Designing a nanobody against the urease accessory protein UreE

The target, UreE from Pseudarthrobacter chlorophenolicus: MIIDKVLGNLHDLPENDLAAYTGLHREKVVLPSAQLVKRIQRATTDHGNEIGIRLASGSGDLRDGDILHVADTNMIVVSVLPTDVLVIAPRTIHEMGVTAHSLGNRHLQAQFFDADSEYGAAVMVCAYDHTVEDYLTHAGVPYTRQERVLPVPFRHAEHSH

The starting binder, a nanobody of 124 residues: QVQLVETGGGLVQPGGSLRLSCTASGFTFDGFTMNWVRQAPGKGLEWLSGISRRGGYKSYADSVKGRFTISRDNAKNTLYLQMNSLQPDDTAVYFCARNGFIGAPGSISYMDYWGQGTQVTVSS

A model of the two together, with the target as the first chain:
Amino acid sequence: MIIDKVLGNLHDLPENDLAAYTGLHREKVVLPSAQLVKRIQRATTDHGNEIGIRLASGSGDLRDGDILHVADTNMIVVSVLPTDVLVIAPRTIHEMGVTAHSLGNRHLQAQFFDADSEYGAAVMVCAYDHTVEDYLTHAGVPYTRQERVLPVPFRHAEHSH
Amino acid sequence: QVQLVETGGGLVQPGGSLRLSCTASGFTFDGFTMNWVRQAPGKGLEWLSGISRRGGYKSYADSVKGRFTISRDNAKNTLYLQMNSLQPDDTAVYFCARNGFIGAPGSISYMDYWGQGTQVTVSS
């Protein structure tokens, strides 16, 4: 089976549209976060079925909850493995500024969320790295290490200096 | 001192609806993520739903998604759970719980204060 487009995403659908999928069995393509940027790849579902993903250029990255296929009683959806992350919650705007600048100088990619987010505080989230944890501990910046399914993958920043 | 008081439980027939309330006192209510958790007879705690400080993020366990709706009224320091299409296996004690540390809704270990619970019974 060749998948050439994403049909939608379970996390984006209005409740009325989501109801159309409620009774379907969810066959999963389980992917690590790093694979989400690959528009052309082979994958095996949790039922052992092999599929080819061949998305057009400009389709955007795969995401958790992407709907790849729909049949009468079954659907195929992307399921993203949790990423080992540091969830960093500086106590002040100044501490966030210093922390984000210091960690950004290491070419680490981060995602930022406000206090009204799933994290319940204003946070910077990055992939786990022992040296980052050492920095945070030494600086006394509050953080936790978690396994999280990220809404978008971390991307390598391209530099053209 | 932090207090959370659940109300609105009771007996309801299968397919029925209930609205639970949790009145908060002793803390700045709009500074915390809030959760609903239940415990069925002889079972462990099951996280049901969470809501961010101002309601910008809501999440649901798969078991209740589409049937239950979490909301909050920060002016009244009150958390709500609208429960529709109730079935006998929804029978449980329902708890309101506050997050006390950095984390997403659904992480029971991050919940620092709990109400006493309200009984919901779904029976013919």

The site on the target comprises a loop from A115 to A121, which carries the acidic D116 and E118, a mostly strand segment from P142 to R148, and the nonpolar V87, A89 and V123. At the start, the binder's CDR2 loop gathers around target D116, while its CDR3 loop reaches target A89, E118, Y119 and T144. Residues are numbered sequentially along each chain, not by an antibody scheme.

Every structure and outcome here comes from computation, and none has been measured. Each variant is made from the best design so far, called the template, and compared with it.

Would I102Y, in CDR3, leave the nanobody binding the target any differently from the starting design?

Prediction: Yes, more weakly. Binder I102 rests against target A89. Tyrosine keeps that contact and adds target T144, and a salt bridge appears elsewhere between binder D62 and target R26, while the backbone of binder G55 loses its hydrogen bond to target D116. The contacts do not clearly explain the decline, though a large ring with a polar tip may suit this nonpolar spot less well. I102 stays.

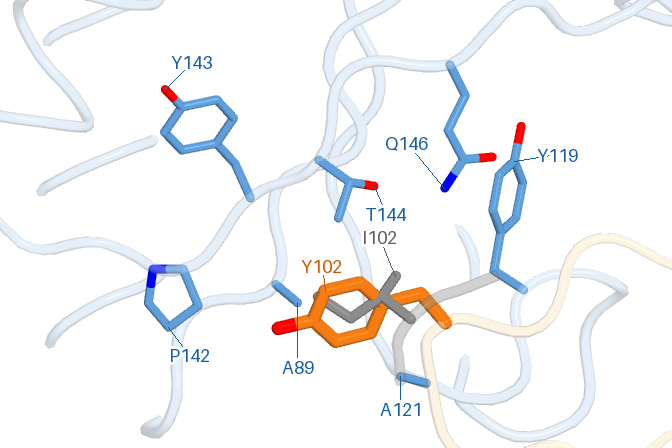
I102Y, with the old side chain in gray, the new one in orange and target residues including A89, Y143 and T144 in blue. Here and below, any dashes link polar atoms that lie close in one sampled model; the text counts only contacts that most of the models share.

Does the G103N variant, also altered in CDR3, outperform the template at binding?

Prediction: Yes, it outperforms. Glycine offers only a backbone hydrogen bond to the backbone of target Y119. Asparagine keeps it, lies against Y119 and hydrogen bonds to the backbone of target E118, while its own backbone bonds to target Q146 and R148. Its short amide side chain probably helps this position tie the target's loop and strand together. G103N is carried forward.

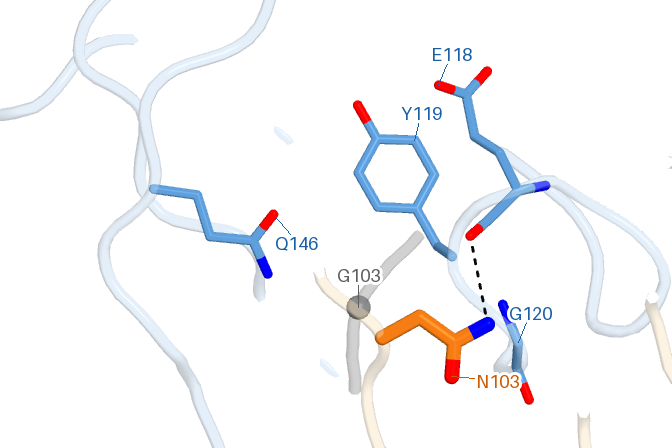
G103N beside target E118, Y119, G120 and Q146.

Does the Y57H variant, altered in CDR2, bind the target less or more avidly than the template?

Prediction: About equally avidly. Histidine lies against target S117 and E118 just as tyrosine does, which suggests that a smaller flat ring can cover this part of the loop. The template keeps Y57.

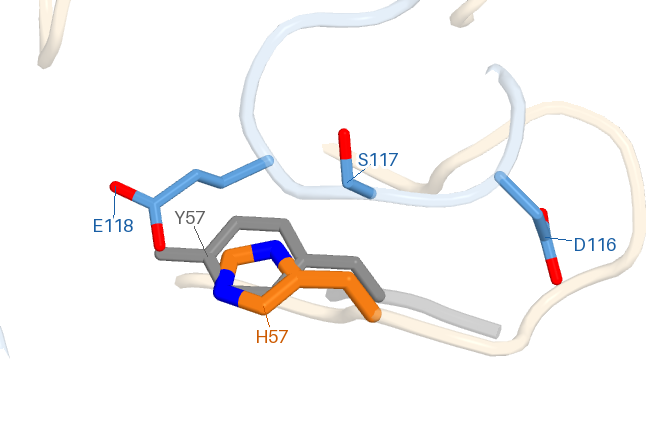
Y57H with target D116, S117 and E118.

Does the S52T variant, another CDR2 change, still hold onto the target as well as the template?

Prediction: No, it holds on far less well. Binder S52 sits against target D116 and hydrogen bonds to both its side chain and its backbone. With threonine, the binder cannot be placed reliably on the target, so there are no new contacts to read. The hydroxyl remains, so the added methyl group may be crowding a tight turn. S52 stays.

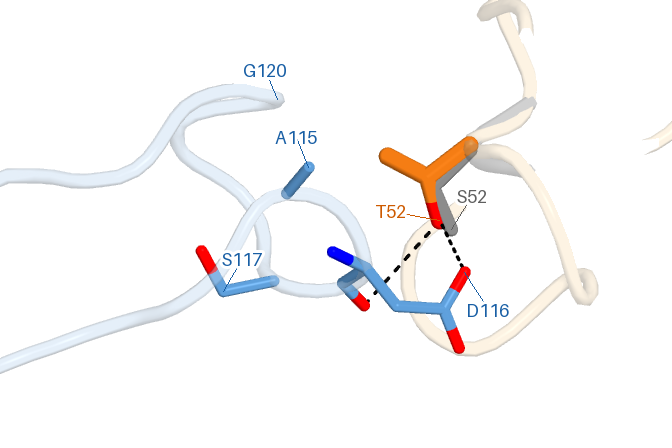
S52T near target A115, D116 and S117, with the old binder laid onto the new pose.

What is the effect on binding of A104Y, in CDR3?

Prediction: Slightly positive. Alanine only grazes target Q146 and R148. Tyrosine lies against both and hydrogen bonds to the backbone of target E147, plausibly because it reaches farther along the strand. Against that, binder R53 loses a hydrogen bond to the backbone of target A115, and binder P105 leaves target R148. A104Y joins the template.

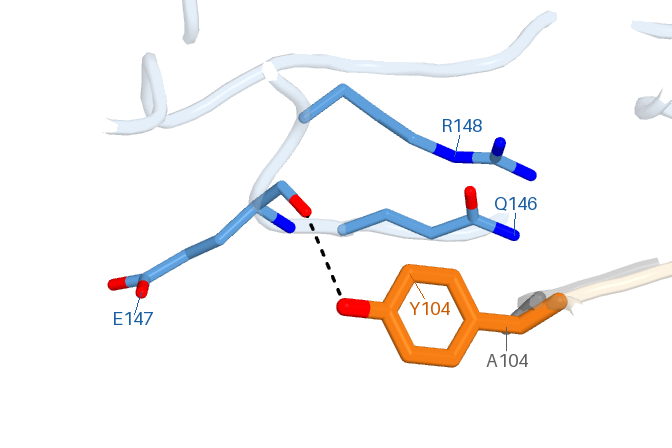
A104Y alongside target Q146, E147 and R148.

Would Y104D make the nanobody bind any differently from the template?

Prediction: Yes, more weakly. Aspartate still touches target Q146 and forms a salt bridge with target R148, but the hydrogen bond to target E147 goes, as does the one from the backbone of binder N103 to R148. The charge pair may not repay the cost of drawing a carboxylate out of water near the acidic E147. Y104 stays.

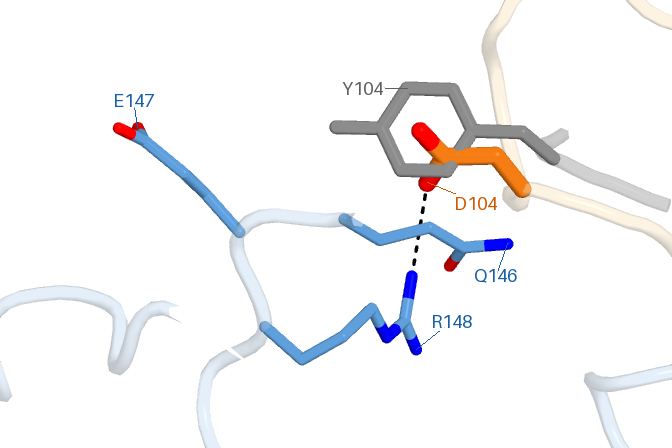
Y104D with target Q146, E147 and R148.

Does the Y104I variant outperform the template at binding?

Prediction: No, they perform about alike. Isoleucine keeps the contact with target Q146 and gives up those with E147 and R148. Meanwhile, binder R53 regains its bond to target A115 and binder I102 reaches target V87, which may compensate. Tyrosine's hydrogen bond thus appears dispensable in this setting, but the template is unchanged.

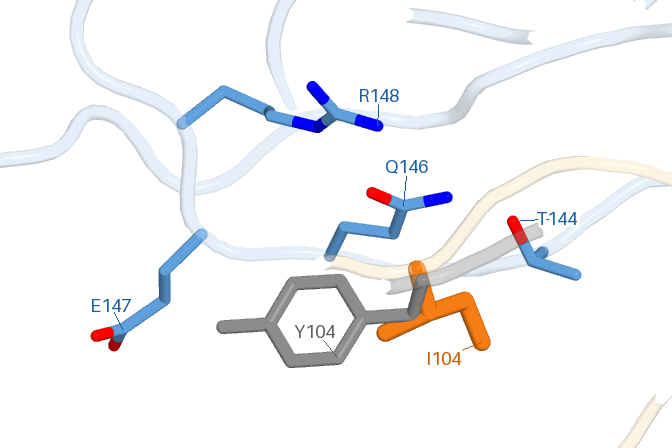
Y104I beside target T144, Q146, E147 and R148.

With N103G, which restores the starting glycine, does the nanobody bind less or more avidly than the template?

Prediction: Less avidly. Of asparagine's links to target E118, Y119, Q146 and R148, glycine retains only the backbone hydrogen bond to R148. Binder Y104 also slips off Q146. The reversal supports the view that asparagine anchors this part of CDR3, even with tyrosine next door. N103 stays.

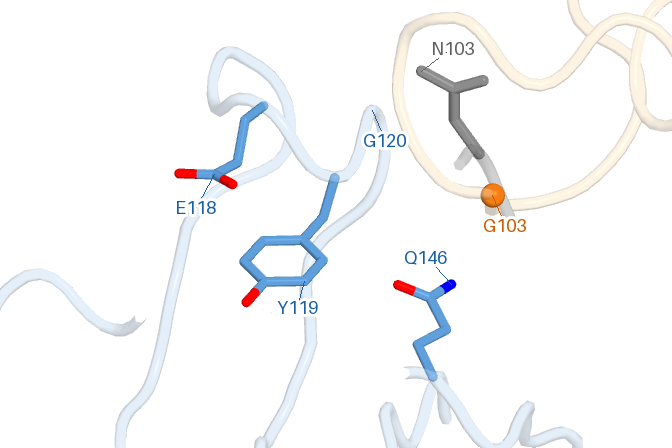
N103G with target E118, Y119, G120 and Q146.

Does the N103K variant hold onto the target as well as the template does?

Prediction: No, it holds on far less well. Where asparagine bridges the target's loop and strand, lysine yields no trustworthy bound arrangement. A positive charge might seem a match for target E118, but asparagine's bond is to that residue's backbone, and lysine is probably too long to reproduce the fit. N103 is kept.

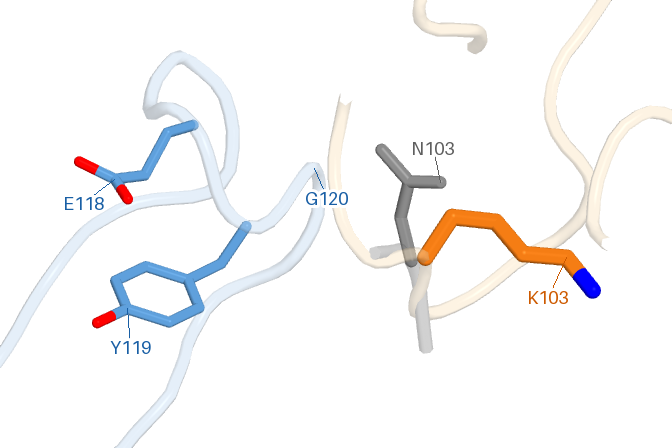
N103K near target E118, Y119 and G120.

What is the effect of Y57N on binding to the target?

Prediction: Strongly negative. Tyrosine covers target S117 and E118, whereas the asparagine variant finds no dependable position on the target. Since histidine is tolerated here, the likely requirement is a flat aromatic surface, which a small amide cannot supply. Y57 stays.

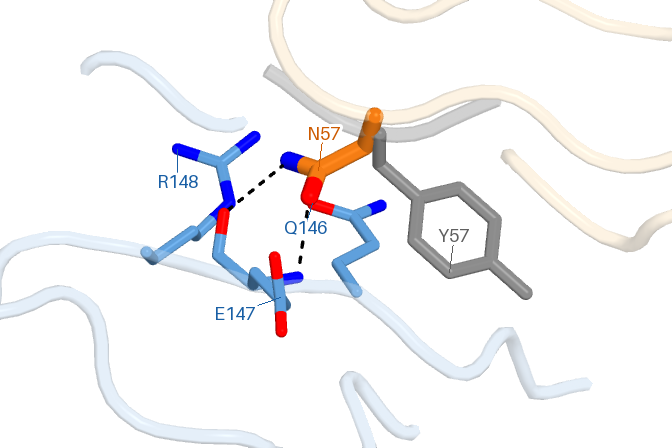
Y57N with target Q146, E147 and R148, the old binder superimposed on the new pose.

Would G56R, in CDR2, leave the nanobody binding any differently from the template?

Prediction: Yes, more strongly. The glycine backbone hydrogen bonds to target D116, while arginine hardly meets that residue, and binder S52 loses its bonds to D116 too. The gains lie elsewhere: binder R53 bonds to the backbone of target A115, binder F101 meets target Y143, and binder I102 meets target V87. Arginine forms no salt bridge, so its own contacts do not explain the result. It may shift the binder's seating or add a general attraction to the acidic loop. G56R is carried forward.

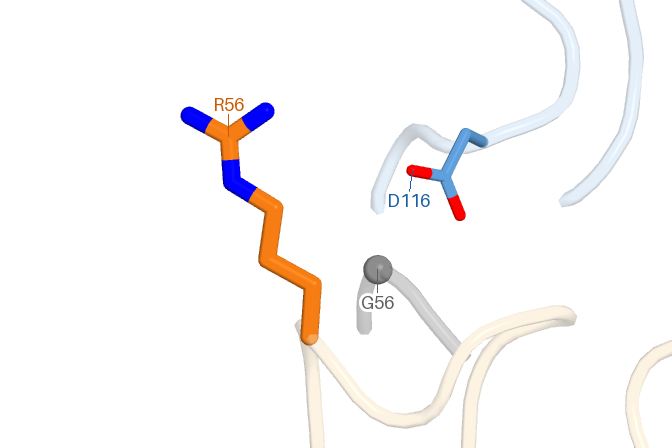
G56R beside target D116.

Does the Y104L variant outperform this template at binding?

Prediction: No, it underperforms by a wide margin. Leucine lies against target Q146 and R148 but lacks tyrosine's hydrogen bond to target E147. Binder Y57 loses target E118 and binder I102 loses target Y143, although binder S52 returns to target D116. The missing bond alone cannot explain the drop, because isoleucine lacks it too. Leucine's different branching could matter, as could the presence of R56 in this template. Y104 stays.

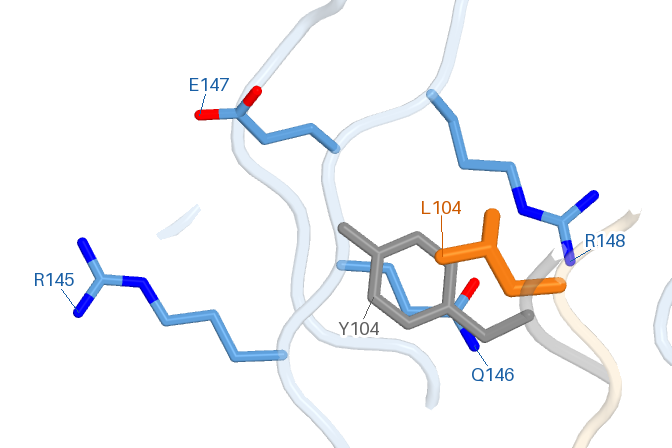
Y104L along target R145, Q146, E147 and R148.

Does the F101I variant, altered in CDR3, bind less or more avidly than the template?

Prediction: Less avidly. Phenylalanine rests on target P142 and Y143, whereas isoleucine merely brushes target A89 and Y119 to A121. Binder I102 also loses touch with target Y119, and a new salt bridge from binder R54 to target D116 does not make up the difference. The ring's reach and flat face seem better suited to the proline and tyrosine. F101 stays.

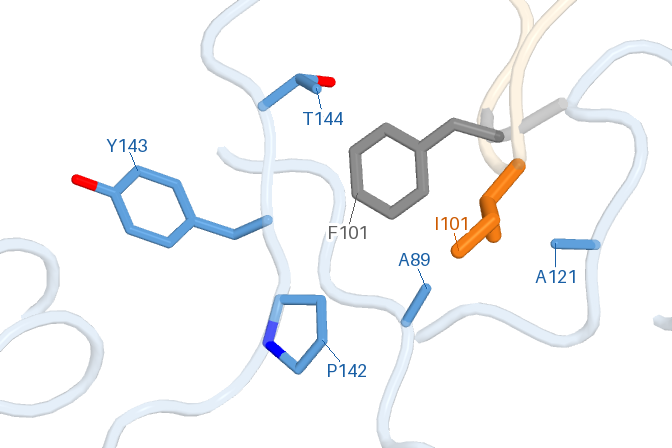
F101I among target A89, A121, P142, Y143 and T144.

Does the S52Y variant still hold onto the target as well as the template?

Prediction: No, it holds on far less well. In this template, binder S52 only skims target D116 and S117, yet tyrosine leaves the complex without a reliable structure. Taken with the threonine result, this suggests that the position has little spare room or helps shape CDR2. S52 is kept.

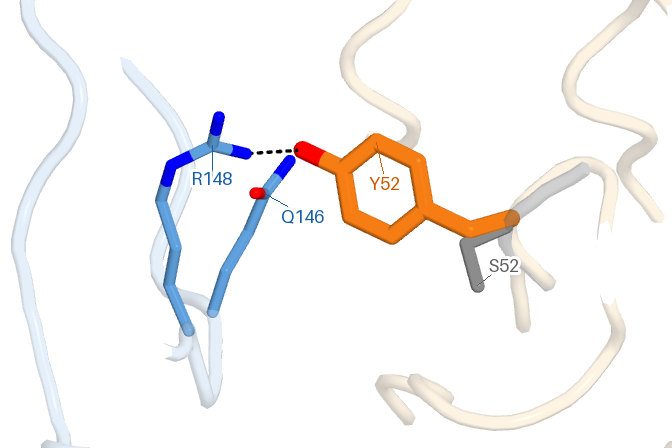
S52Y with target Q146 and R148, the old binder overlaid on the new pose.

The best design overall is G56R+G103N+A104Y. It is predicted to bind far better than the starting design, and its modelled interface is moderately confident.

Its sequence: QVQLVETGGGLVQPGGSLRLSCTASGFTFDGFTMNWVRQAPGKGLEWLSGISRRGRYKSYADSVKGRFTISRDNAKNTLYLQMNSLQPDDTAVYFCARNGFINYPGSISYMDYWGQGTQVTVSS

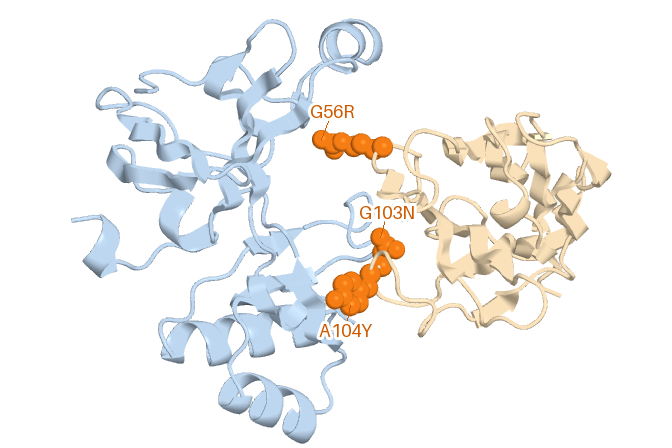
The whole final complex, with the target in pale blue, the binder in pale orange and the side chains of G56R+G103N+A104Y as orange spheres.

What, then, does this target want from a binder? In CDR3, the predictions favor a short amide at 103, where asparagine links target E118 and Y119 to Q146 and R148. Beside it they favor phenylalanine at 101, against target P142 and Y143, and isoleucine at 102, in the largely nonpolar patch of target V87, A89, Y119, V123, Y143 and T144. At 104, tyrosine on target Q146 brings a slight gain, and isoleucine matches it in the one template where it is tried. Binder Y110, which is never varied, adds a hydrogen bond to target T144.

In CDR2, the predictions favor a small serine at 52, arginine over glycine at 56, and an aromatic ring at 57 over target S117 and E118, with binder R53 and R54 bonding to the target's loop. They disfavor larger side chains at 52, asparagine at 57, isoleucine at 101, tyrosine at 102, glycine or lysine at 103, and aspartate or leucine at 104. Every variant that gains a salt bridge is predicted to bind worse, so close fit and hydrogen bonds involving the backbone appear to be better guides here than charge pairing alone.